Fitting a nanobody to an acidic helix on a tail assembly chaperone

A helix crowded with aspartate and glutamate is awkward to bind. Its carboxylates are comfortable in water, and a protein that covers them has to replace that water with charges or hydrogen bonds while also fitting the nonpolar side chains between them. That was the problem here for a 125-residue nanobody (VHH) against the tail assembly chaperone E/41/14-like protein from Hyphomicrobiales. All structures and binding outcomes below were predicted computationally, not measured.

The target sequence, possibly one domain of the protein: MLWKTQAHPLKHPITIGDKTYAAVMLREPDADALEAIDDLGMKEGERARIGQLKGLLCALADVPGEVIGKLHRDDFIALQEIAIPLLHPSEGSGAV

The starting nanobody: QVQLQESGGGLVQPGGSLRLSCAASGLIKSILKMGWFRQAPGKEREFVAMISRRRGITDYADSVKGRFTISRDNGKNTVYLQMDSLKPEDTAVYYCAAKQRLFADYRKPSAYDSWGQGTQVTVSS

The predicted pose of the binder on its target:
């Protein structure tokens, strides 16, 4: 319970094999996730490309990347909006 | 803060090799990428190579591709620049730098928050 998380119920659940994903949870990034996000090449003041946004979600999500790749556009946009606040860390200086 | 200490510079003949080292200390867990830059007299600092701290992803300036190799130790506190097939135009002060900010362009010096003092590399016949 130390880390901020936010669940998003999918408007359009994703089935891969015998597994159905009805929600995606995003969480605050650890150091590995921060490096992966930085490696996407996103730049302040520029609009992110779809591939960069997919990579961002993959780094924060509790589901496999292939689930992120199959998201309906409405769910993708909703998750993107949840993800941005999770990257704004500096107020929470109590991190270990 | 992050402190960086370079070593390994020197004088070498054209075609020779040098290996630069950069030891990082302090808040090293905050580092996302390490870079090498160089500055010849009268010129601006230019990008040479980058390595991501945890994943080991690398990139190089076109002028050094195939000749220079950036690497890191297993502890990820020291970064190396192996410089082979050195040319007189490689003569410069070489700087190690640490990037702690997200999304800044790692090819630009302005992306880097911490810098070493520099080490001179001179390639002359």
């Amino acid at each position: 319970m130390l880390w901020k998380t936010q669940a998003h119920p999918l408007k359009h659940p994703i089935t891969i094999g015998d597994k159905t994903y009805a929600a995606v949870m995003l969480r605050e990034p650890d150091a590995d996730a921060l490096e992966a996000i930085d490696d996407l090449g996103m730049k302040e003041g520029e609009r992110a490309r779809i591939g960069q946004l997919k990579g961002l979600l993959c780094a924060l999500a509790d589901v496999p990347g292939e689930v992120i790749g199959k998201l309906h556009r409405d769910d993708f946009i909703a998750l993107q909006e949840i993800a941005i606040p999770l990257l704004h860390p500096s107020e929470g200086s109590g991190a270990v | 803060q992050v402190q960086l200490q370079e070593s390994g510079g020197g004088l070498v003949q054209p075609g020779g090799s040098l290996r630069l080292s950069c030891a990082a200390s302090g808040l090293i867990k905050s580092i996302l990428k390490m870079g090498w830059f160089r500055q010849a007299p009268g010129k601006e600092r230019e990008f040479v190579a980058m390595i991501s701290r945890r994943r080991g992803i690398t990139d190089y300036a076109d002028s050094v591709k195939g000749r220079f190799t950036i690497s890191r130790d297993n502890g990820k506190n020291t970064v190396y620049l192996q410089m082979d097939s050195l040319k007189p135009e490689d003569t410069a002060v070489y700087y190690c730098a640490a990037k702690q900010r997200l999304f800044a362009d790692y090819r630009k010096p302005s992306a880097y928050d911490s810098w070493g003092q520099g080490t001179q590399v001179t390639v002359s016949s």

Numbering is sequential along each chain, with no antibody scheme. The starting nanobody, the first working design, set all three CDR loops against the helix spanning target Ala31 to Asp39, and also reached target Met42, Lys43 and Leu87. Every edit was to the binder.

Step 1 combined Arg54Lys in CDR2 with Arg101Tyr in CDR3. Arg54 lay against target Ala31, Asp32 and Glu35, with a salt bridge to Asp32 and a backbone hydrogen bond to Glu35, while Arg101 only grazed target Asp38. Under these edits, predicted affinity moved downward. The variant had no reliable binding pose, so contacts could not explain the loss.

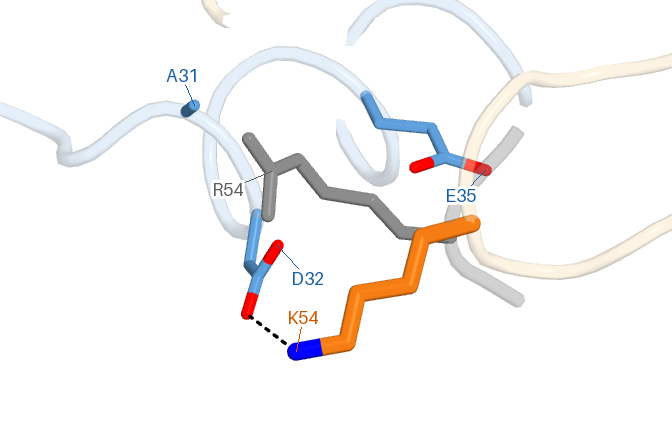
Arg54Lys beside target Ala31, Asp32 and Glu35, with the old side chain gray, the new one orange and the target residues blue. Each close-up shows one of several predicted models, with close polar atoms joined by dashes; the description keeps to bonds found in a majority of the models.

Step 2 paired Arg54Tyr with Phe103Lys in CDR3, where the ring had rested on target Ile37, Met42 and Leu87. The mutant was expected to bind about as well as the working design and was not kept. Tyr54 lost the salt bridge but retained the backbone bond, and Lys103 lay along target Met42 and Lys43 with its backbone still bonded to target Asp38. Lysine's long carbon chain may have partly substituted for the ring.

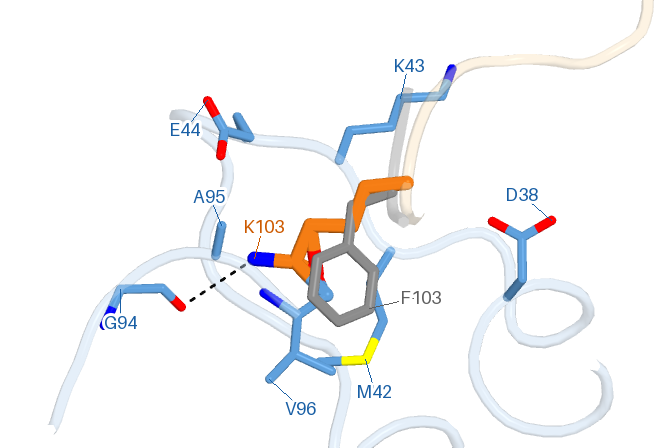
Phe103Lys with nearby target residues, including Asp38, Met42, Lys43 and Glu44.

Step 3 was Ser30Ile, at a CDR1 position with no lasting target contact. All told, the variant was predicted to bind much the same, and serine stayed. The isoleucine found no steady partner either, which probably explains the indifference.

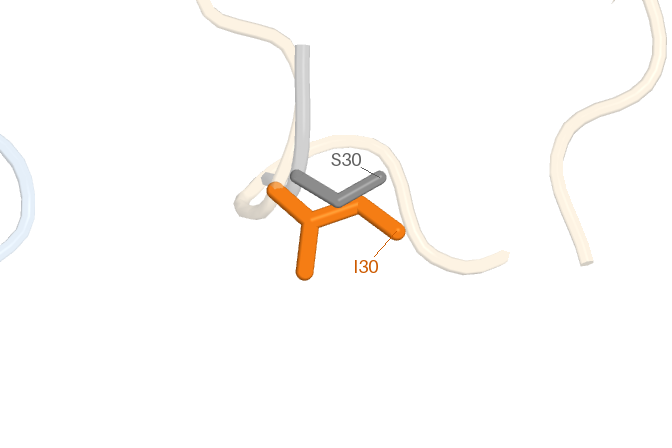
Ser30Ile, with no target residue near enough to draw.

Step 4 made Ser52Val in CDR2, where the serine sat against target Glu35. Once valine was introduced, the nanobody became a weaker binder in the model and could not be placed with confidence. A branched, nonpolar side chain may fit poorly so close to a carboxylate.

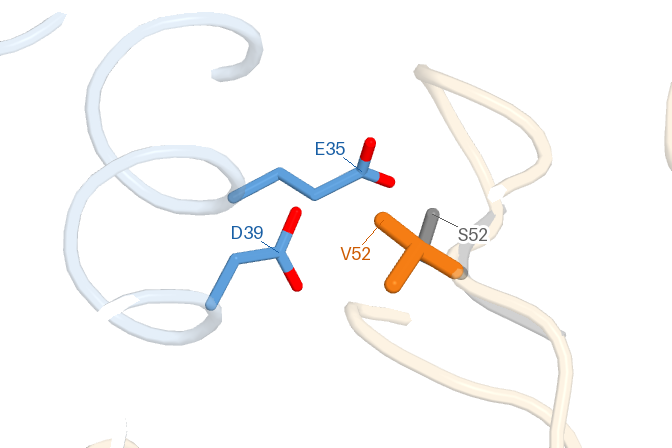
Ser52Val laid onto the working design's pose, with target Glu35 and Asp39.

Step 5 joined Leu32Arg in CDR1 to Arg54Lys, beside target Asp32. Leu32 had leaned on target Leu34 and Asp38. Introducing the pair decreased computed affinity, and no dependable pose emerged. Losing the leucine-to-leucine contact was a plausible cause, though this step did not separate the edits.

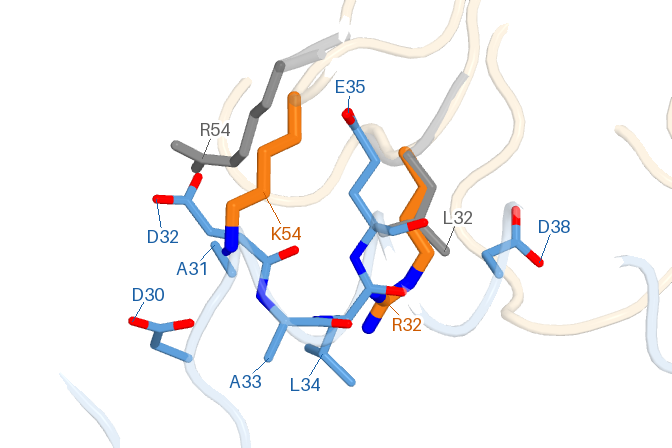
Leu32Arg and Arg54Lys laid onto the working design's pose, with target Asp30 through Glu35 and Asp38.

Step 6 tried Leu32Asn with Arg55Pro in CDR2. Arg55 had covered target Glu35 and Ala36, formed a salt bridge with Asp39 and bonded to Glu35 through its backbone. Modelled affinity moved downward, and the pose was uncertain. Proline has neither a charge nor a backbone NH, and asparagine is a poor partner for target Leu34, so either edit could have been responsible.

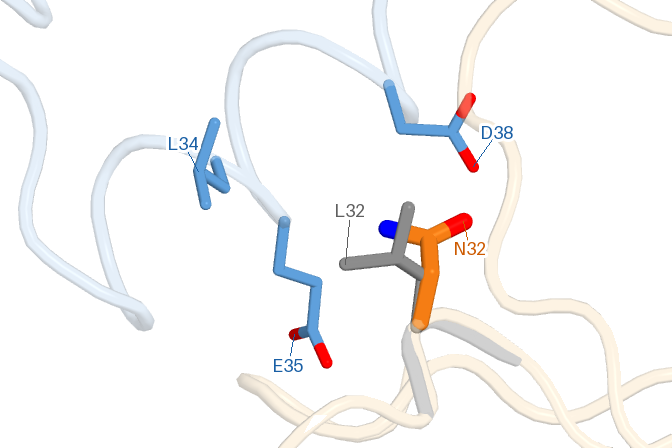
Leu32Asn laid onto the working design's pose, with target Leu34, Glu35 and Asp38.

Step 7 was Lys33His in CDR1, replacing a lysine that formed salt bridges with target Asp38 and Asp39. The mutant was expected to bind less avidly than the working design. It had no convincing pose, but histidine is shorter and mostly neutral, so it probably could not serve both carboxylates.

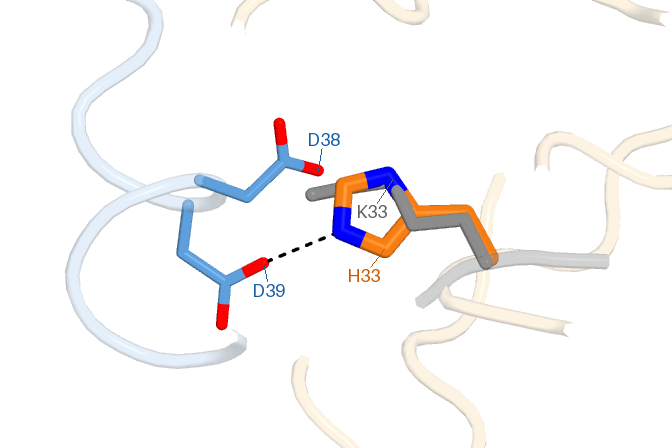
Lys33His with target Asp38 and Asp39.

Step 8 made Arg54Met, removing the charge that paired with target Asp32. Overall, the variant was predicted to bind about the same and was set aside. Methionine kept the packing and the backbone bond at target Glu35, which suggested that this arginine's salt bridge brought little net benefit.

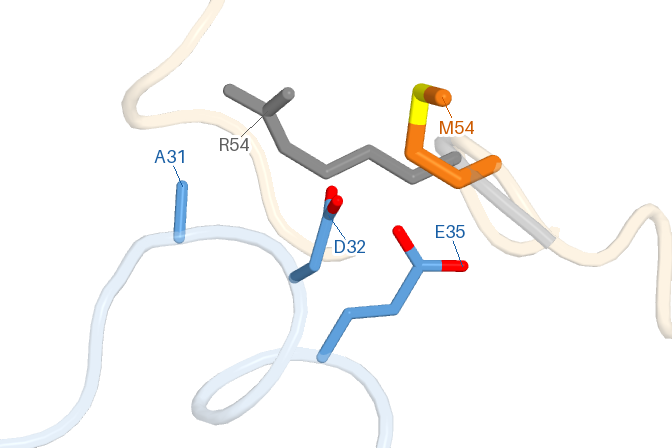
Arg54Met with target Ala31, Asp32 and Glu35.

Step 9 combined Lys33Asn and Arg55Ala, changing both salt-bridge partners of target Asp39. With these in place, the nanobody became a weaker predicted binder with no settled pose. Removing positive charge from this end of the helix was the likely cost, although neither edit could be singled out.

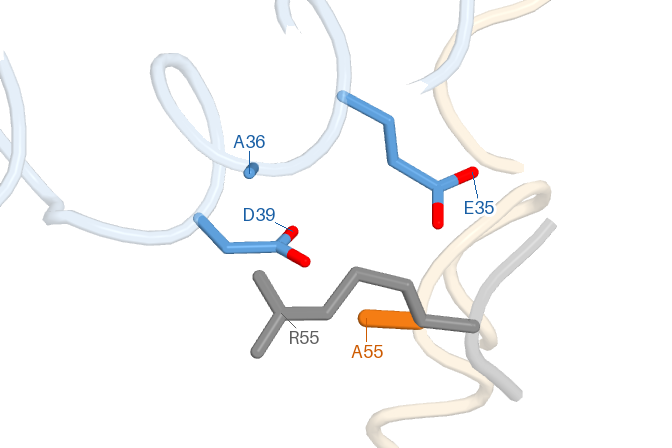
Arg55Ala laid onto the working design's pose, with target Glu35, Ala36 and Asp39.

Step 10 made Lys33Arg, opposite target Asp38 and Asp39, and Arg54Lys, opposite target Asp32. Introducing them decreased predicted affinity and left the placement unresolved. Net charge was unchanged, so shape presumably mattered, perhaps because a broad guanidinium group did not fit where the amine of Lys33 had.

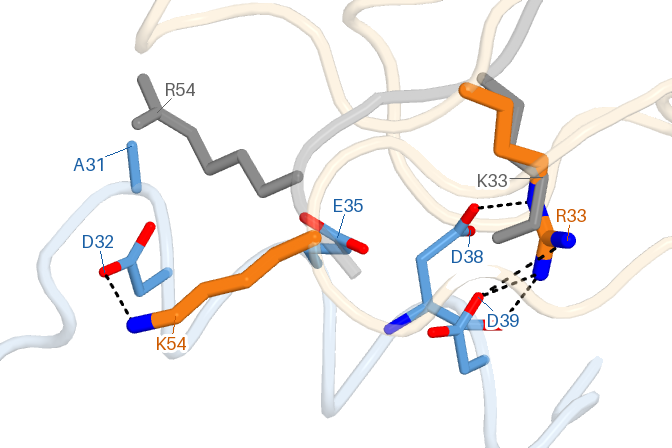
Lys33Arg and Arg54Lys with target Ala31, Asp32, Glu35, Asp38 and Asp39.

Step 11 paired Leu32Gln with Phe103Gly, at residues that between them covered target Leu34, Ile37, Met42 and Leu87. Under these edits, computed affinity fell. There was no trustworthy pose, but the pair probably gave up too much nonpolar contact, and glycine may also have loosened CDR3.

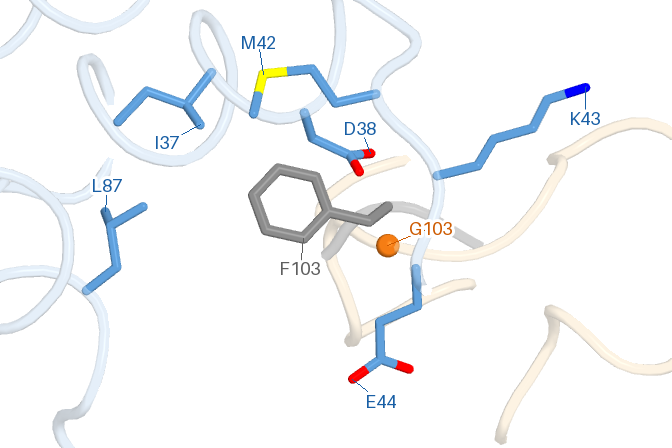
Phe103Gly laid onto the working design's pose, with target residues including Ile37, Met42 and Leu87.

Step 12 was Leu102Arg in CDR3, where the leucine touched target Leu34 and Asp38. This mutant was expected to bind less avidly than the working design, and its position on the target was unclear. Even beside an aspartate, this spot seemed to prefer a hydrocarbon to another positive charge.

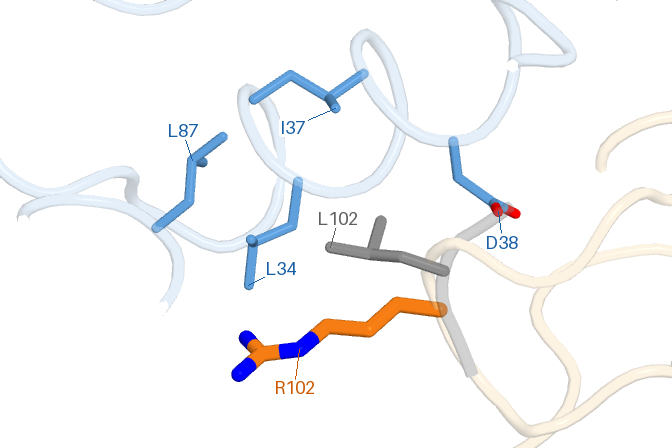
Leu102Arg with target Leu34, Ile37, Asp38 and Leu87.

Step 13 made Arg54Lys alone, replacing the arginine that spread over target Ala31, Asp32 and Glu35. All told, the variant was predicted to bind more strongly, and it became the working design. Lys54 kept the salt bridge and backbone bond but packed only against target Asp32, while binder Arg53 gained salt bridges to target Asp32 and Glu35. The slimmer lysine may have made room for its neighbor. The result also pointed to the accompanying edits as the likely liabilities in steps 1, 5 and 10.

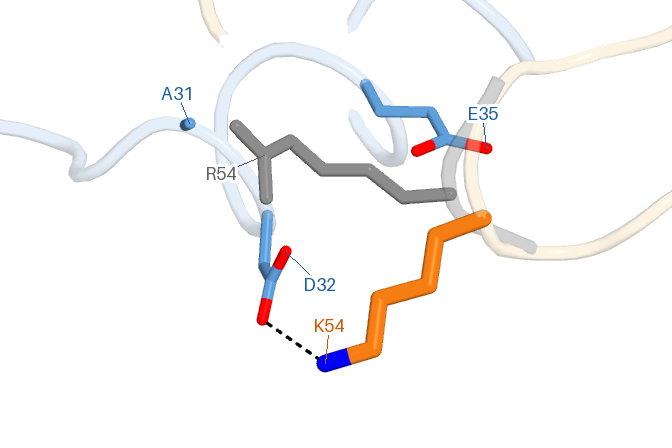
Arg54Lys with target Ala31, Asp32 and Glu35.

Step 14 was Ala111Gly, at a CDR3 residue with no steady hold on the target. Once glycine was introduced, the nanobody became a tighter binder in the model, and the edit was kept. Glycine made no lasting contact either, so the contacts do not explain the gain.

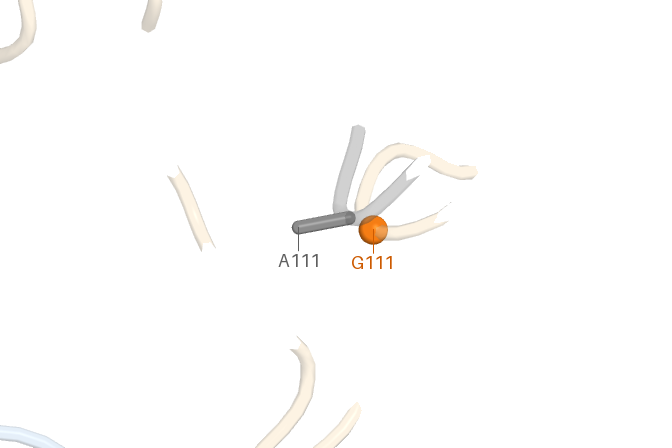
Ala111Gly, with no target residue near enough to draw.

Step 15 combined Lys54Ser, at the salt bridge to target Asp32, with Ala104Leu, at a CDR3 position without a regular partner. Introducing both increased predicted affinity, and both were carried forward. Ser54 bonded to target Glu35 through its hydroxyl as well as its backbone, while Leu104 merely brushed target Glu44. Binder Phe103 traded its backbone bond to target Asp38 for one to the backbone of Glu44, and binder Asp105 gained packing on target Lys43. In CDR2, Arg53 gained a hydrogen bond to the backbone of target Ala31, and Ser52 lost one to target Glu35. Both loops seemed to have adjusted, so neither edit can take the credit alone.

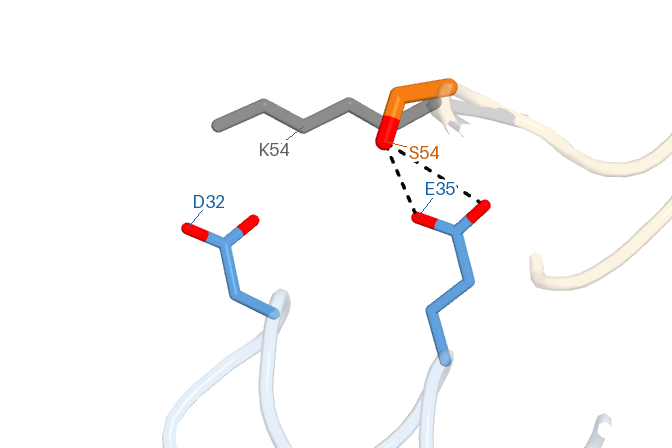
Lys54Ser with target Asp32 and Glu35.

Step 16 made Ser30Ile and Ile31Val in CDR1, where neither old residue consistently met the target. Modelled affinity moved upward, and the pair joined the working design. Ile30 now rested on target Ala31, Val31 had no steady contact, and binder Arg53 lost its hydrogen bond to that alanine. The new nonpolar contact may have helped, but Ser30Ile had been neutral in step 3, so any benefit from it probably depended on Val31 or the intervening edits.

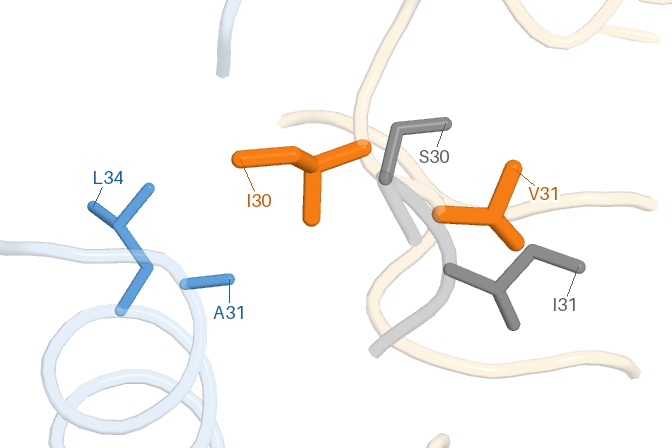
Ser30Ile and Ile31Val with target Ala31 and Leu34.

Step 17 was Leu102Ile, at a leucine that by then touched target Leu34, Ile37 and Asp38. The mutant was expected to bind much as the working design did, and leucine stayed. Isoleucine kept those contacts and added target Leu87, while binder Phe103 lost its packing on target Lys43. The patch apparently accepted either aliphatic shape.

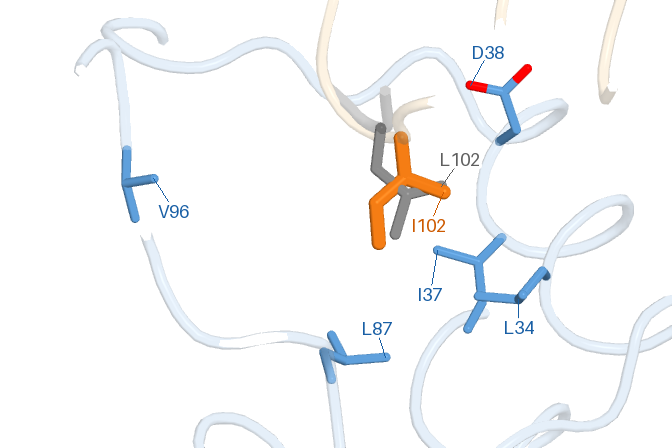
Leu102Ile with target Leu34, Ile37, Asp38, Leu87 and Val96.

Step 18 paired Arg55Ser with Asp105Asn in CDR3, where the old residues formed salt bridges with target Asp39 and Lys43, respectively. On balance, the variant was predicted to bind more weakly. Ser55 hydrogen-bonded to target Glu35 and Asp39, and Asn105 still touched target Lys43, but both salt bridges were gone and binder Ile30 had left target Ala31. Neutral contacts seemed an inadequate replacement for at least one of the charge pairs.

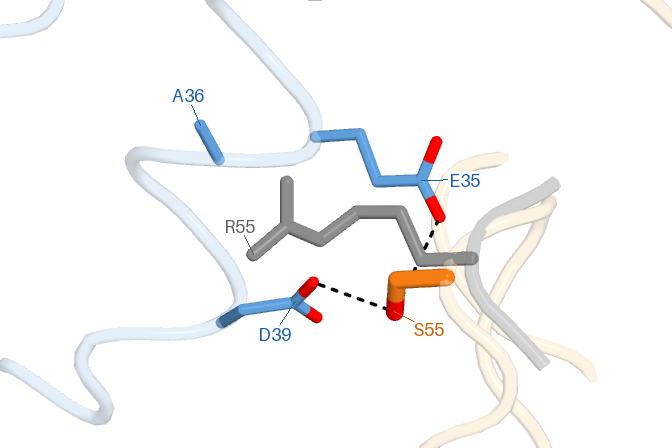
Arg55Ser with target Glu35, Ala36 and Asp39.

Step 19 restored two starting residues through Val31Ile and Ser54Arg. Val31 had no regular partner, and Ser54 was bonded to target Glu35. Introducing the pair greatly decreased predicted affinity. Arg54 recovered its original contacts, but binder Arg53 lost its salt bridge to target Asp32, and both it and Ile30 came off target Ala31. The arginines may have competed for one site, consistent with step 13, although Ile31, still without steady contact, could have contributed indirectly.

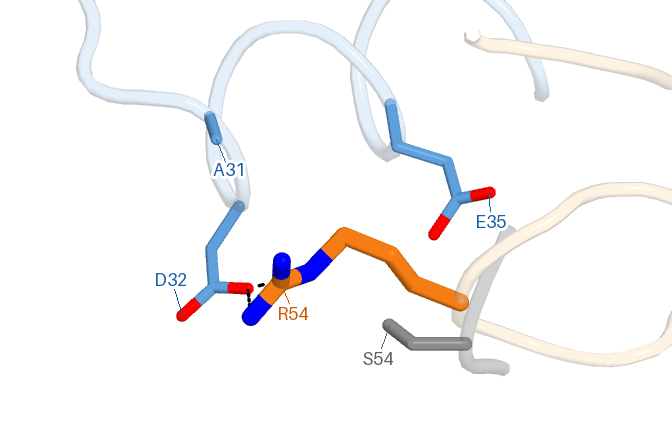
Ser54Arg with target Ala31, Asp32 and Glu35.

The best design was the one from step 16, carrying Ser30Ile, Ile31Val, Arg54Ser, Ala104Leu and Ala111Gly. It was predicted to bind far better than the start, with moderate confidence in the modelled interface.

Its sequence: QVQLQESGGGLVQPGGSLRLSCAASGLIKIVLKMGWFRQAPGKEREFVAMISRSRGITDYADSVKGRFTISRDNGKNTVYLQMDSLKPEDTAVYYCAAKQRLFLDYRKPSGYDSWGQGTQVTVSS

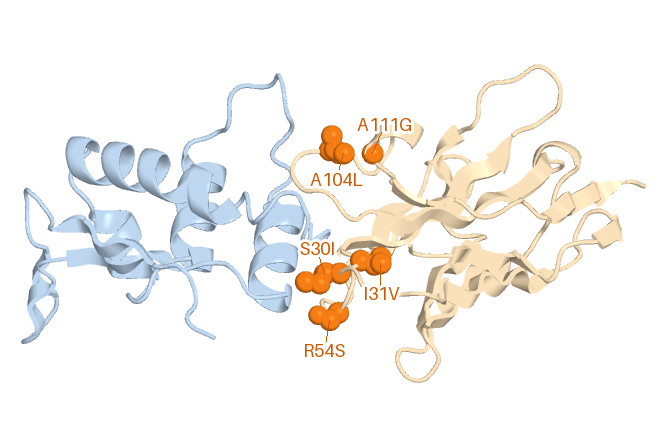
The whole final complex, with the target pale blue, the binder pale orange and the side chains that differ from the start as orange spheres.

The predictions favored precisely placed charges on the binder: Lys33 against target Asp38 and Asp39, Arg53 against Asp32 and Glu35, Arg55 against Asp39, and Asp105 against Lys43. Binder Lys99 also paired with target Asp38, though neither it nor Arg53 was ever edited. The backbone of binder residues 53 to 55 held target Glu35, and position 54 did best with lysine or, alongside Leu104, serine, in designs where Arg53 could reach the acids.

Around those charges, the predictions favored aliphatic side chains at binder positions 32 and 102 over target Leu34 and, in the later setting, Ile30 over target Ala31. Binder Phe103 covered target Ile37, Met42 and Leu87, although lysine was tolerated there in one double edit. Gly111 was favored for no evident reason. The predictions argued against valine at 52, replacing Lys33 or Arg55, returning arginine to 54 in the improved design, and putting polar or charged residues at 32 or 102, however attractive extra positive charge may look against an acidic helix.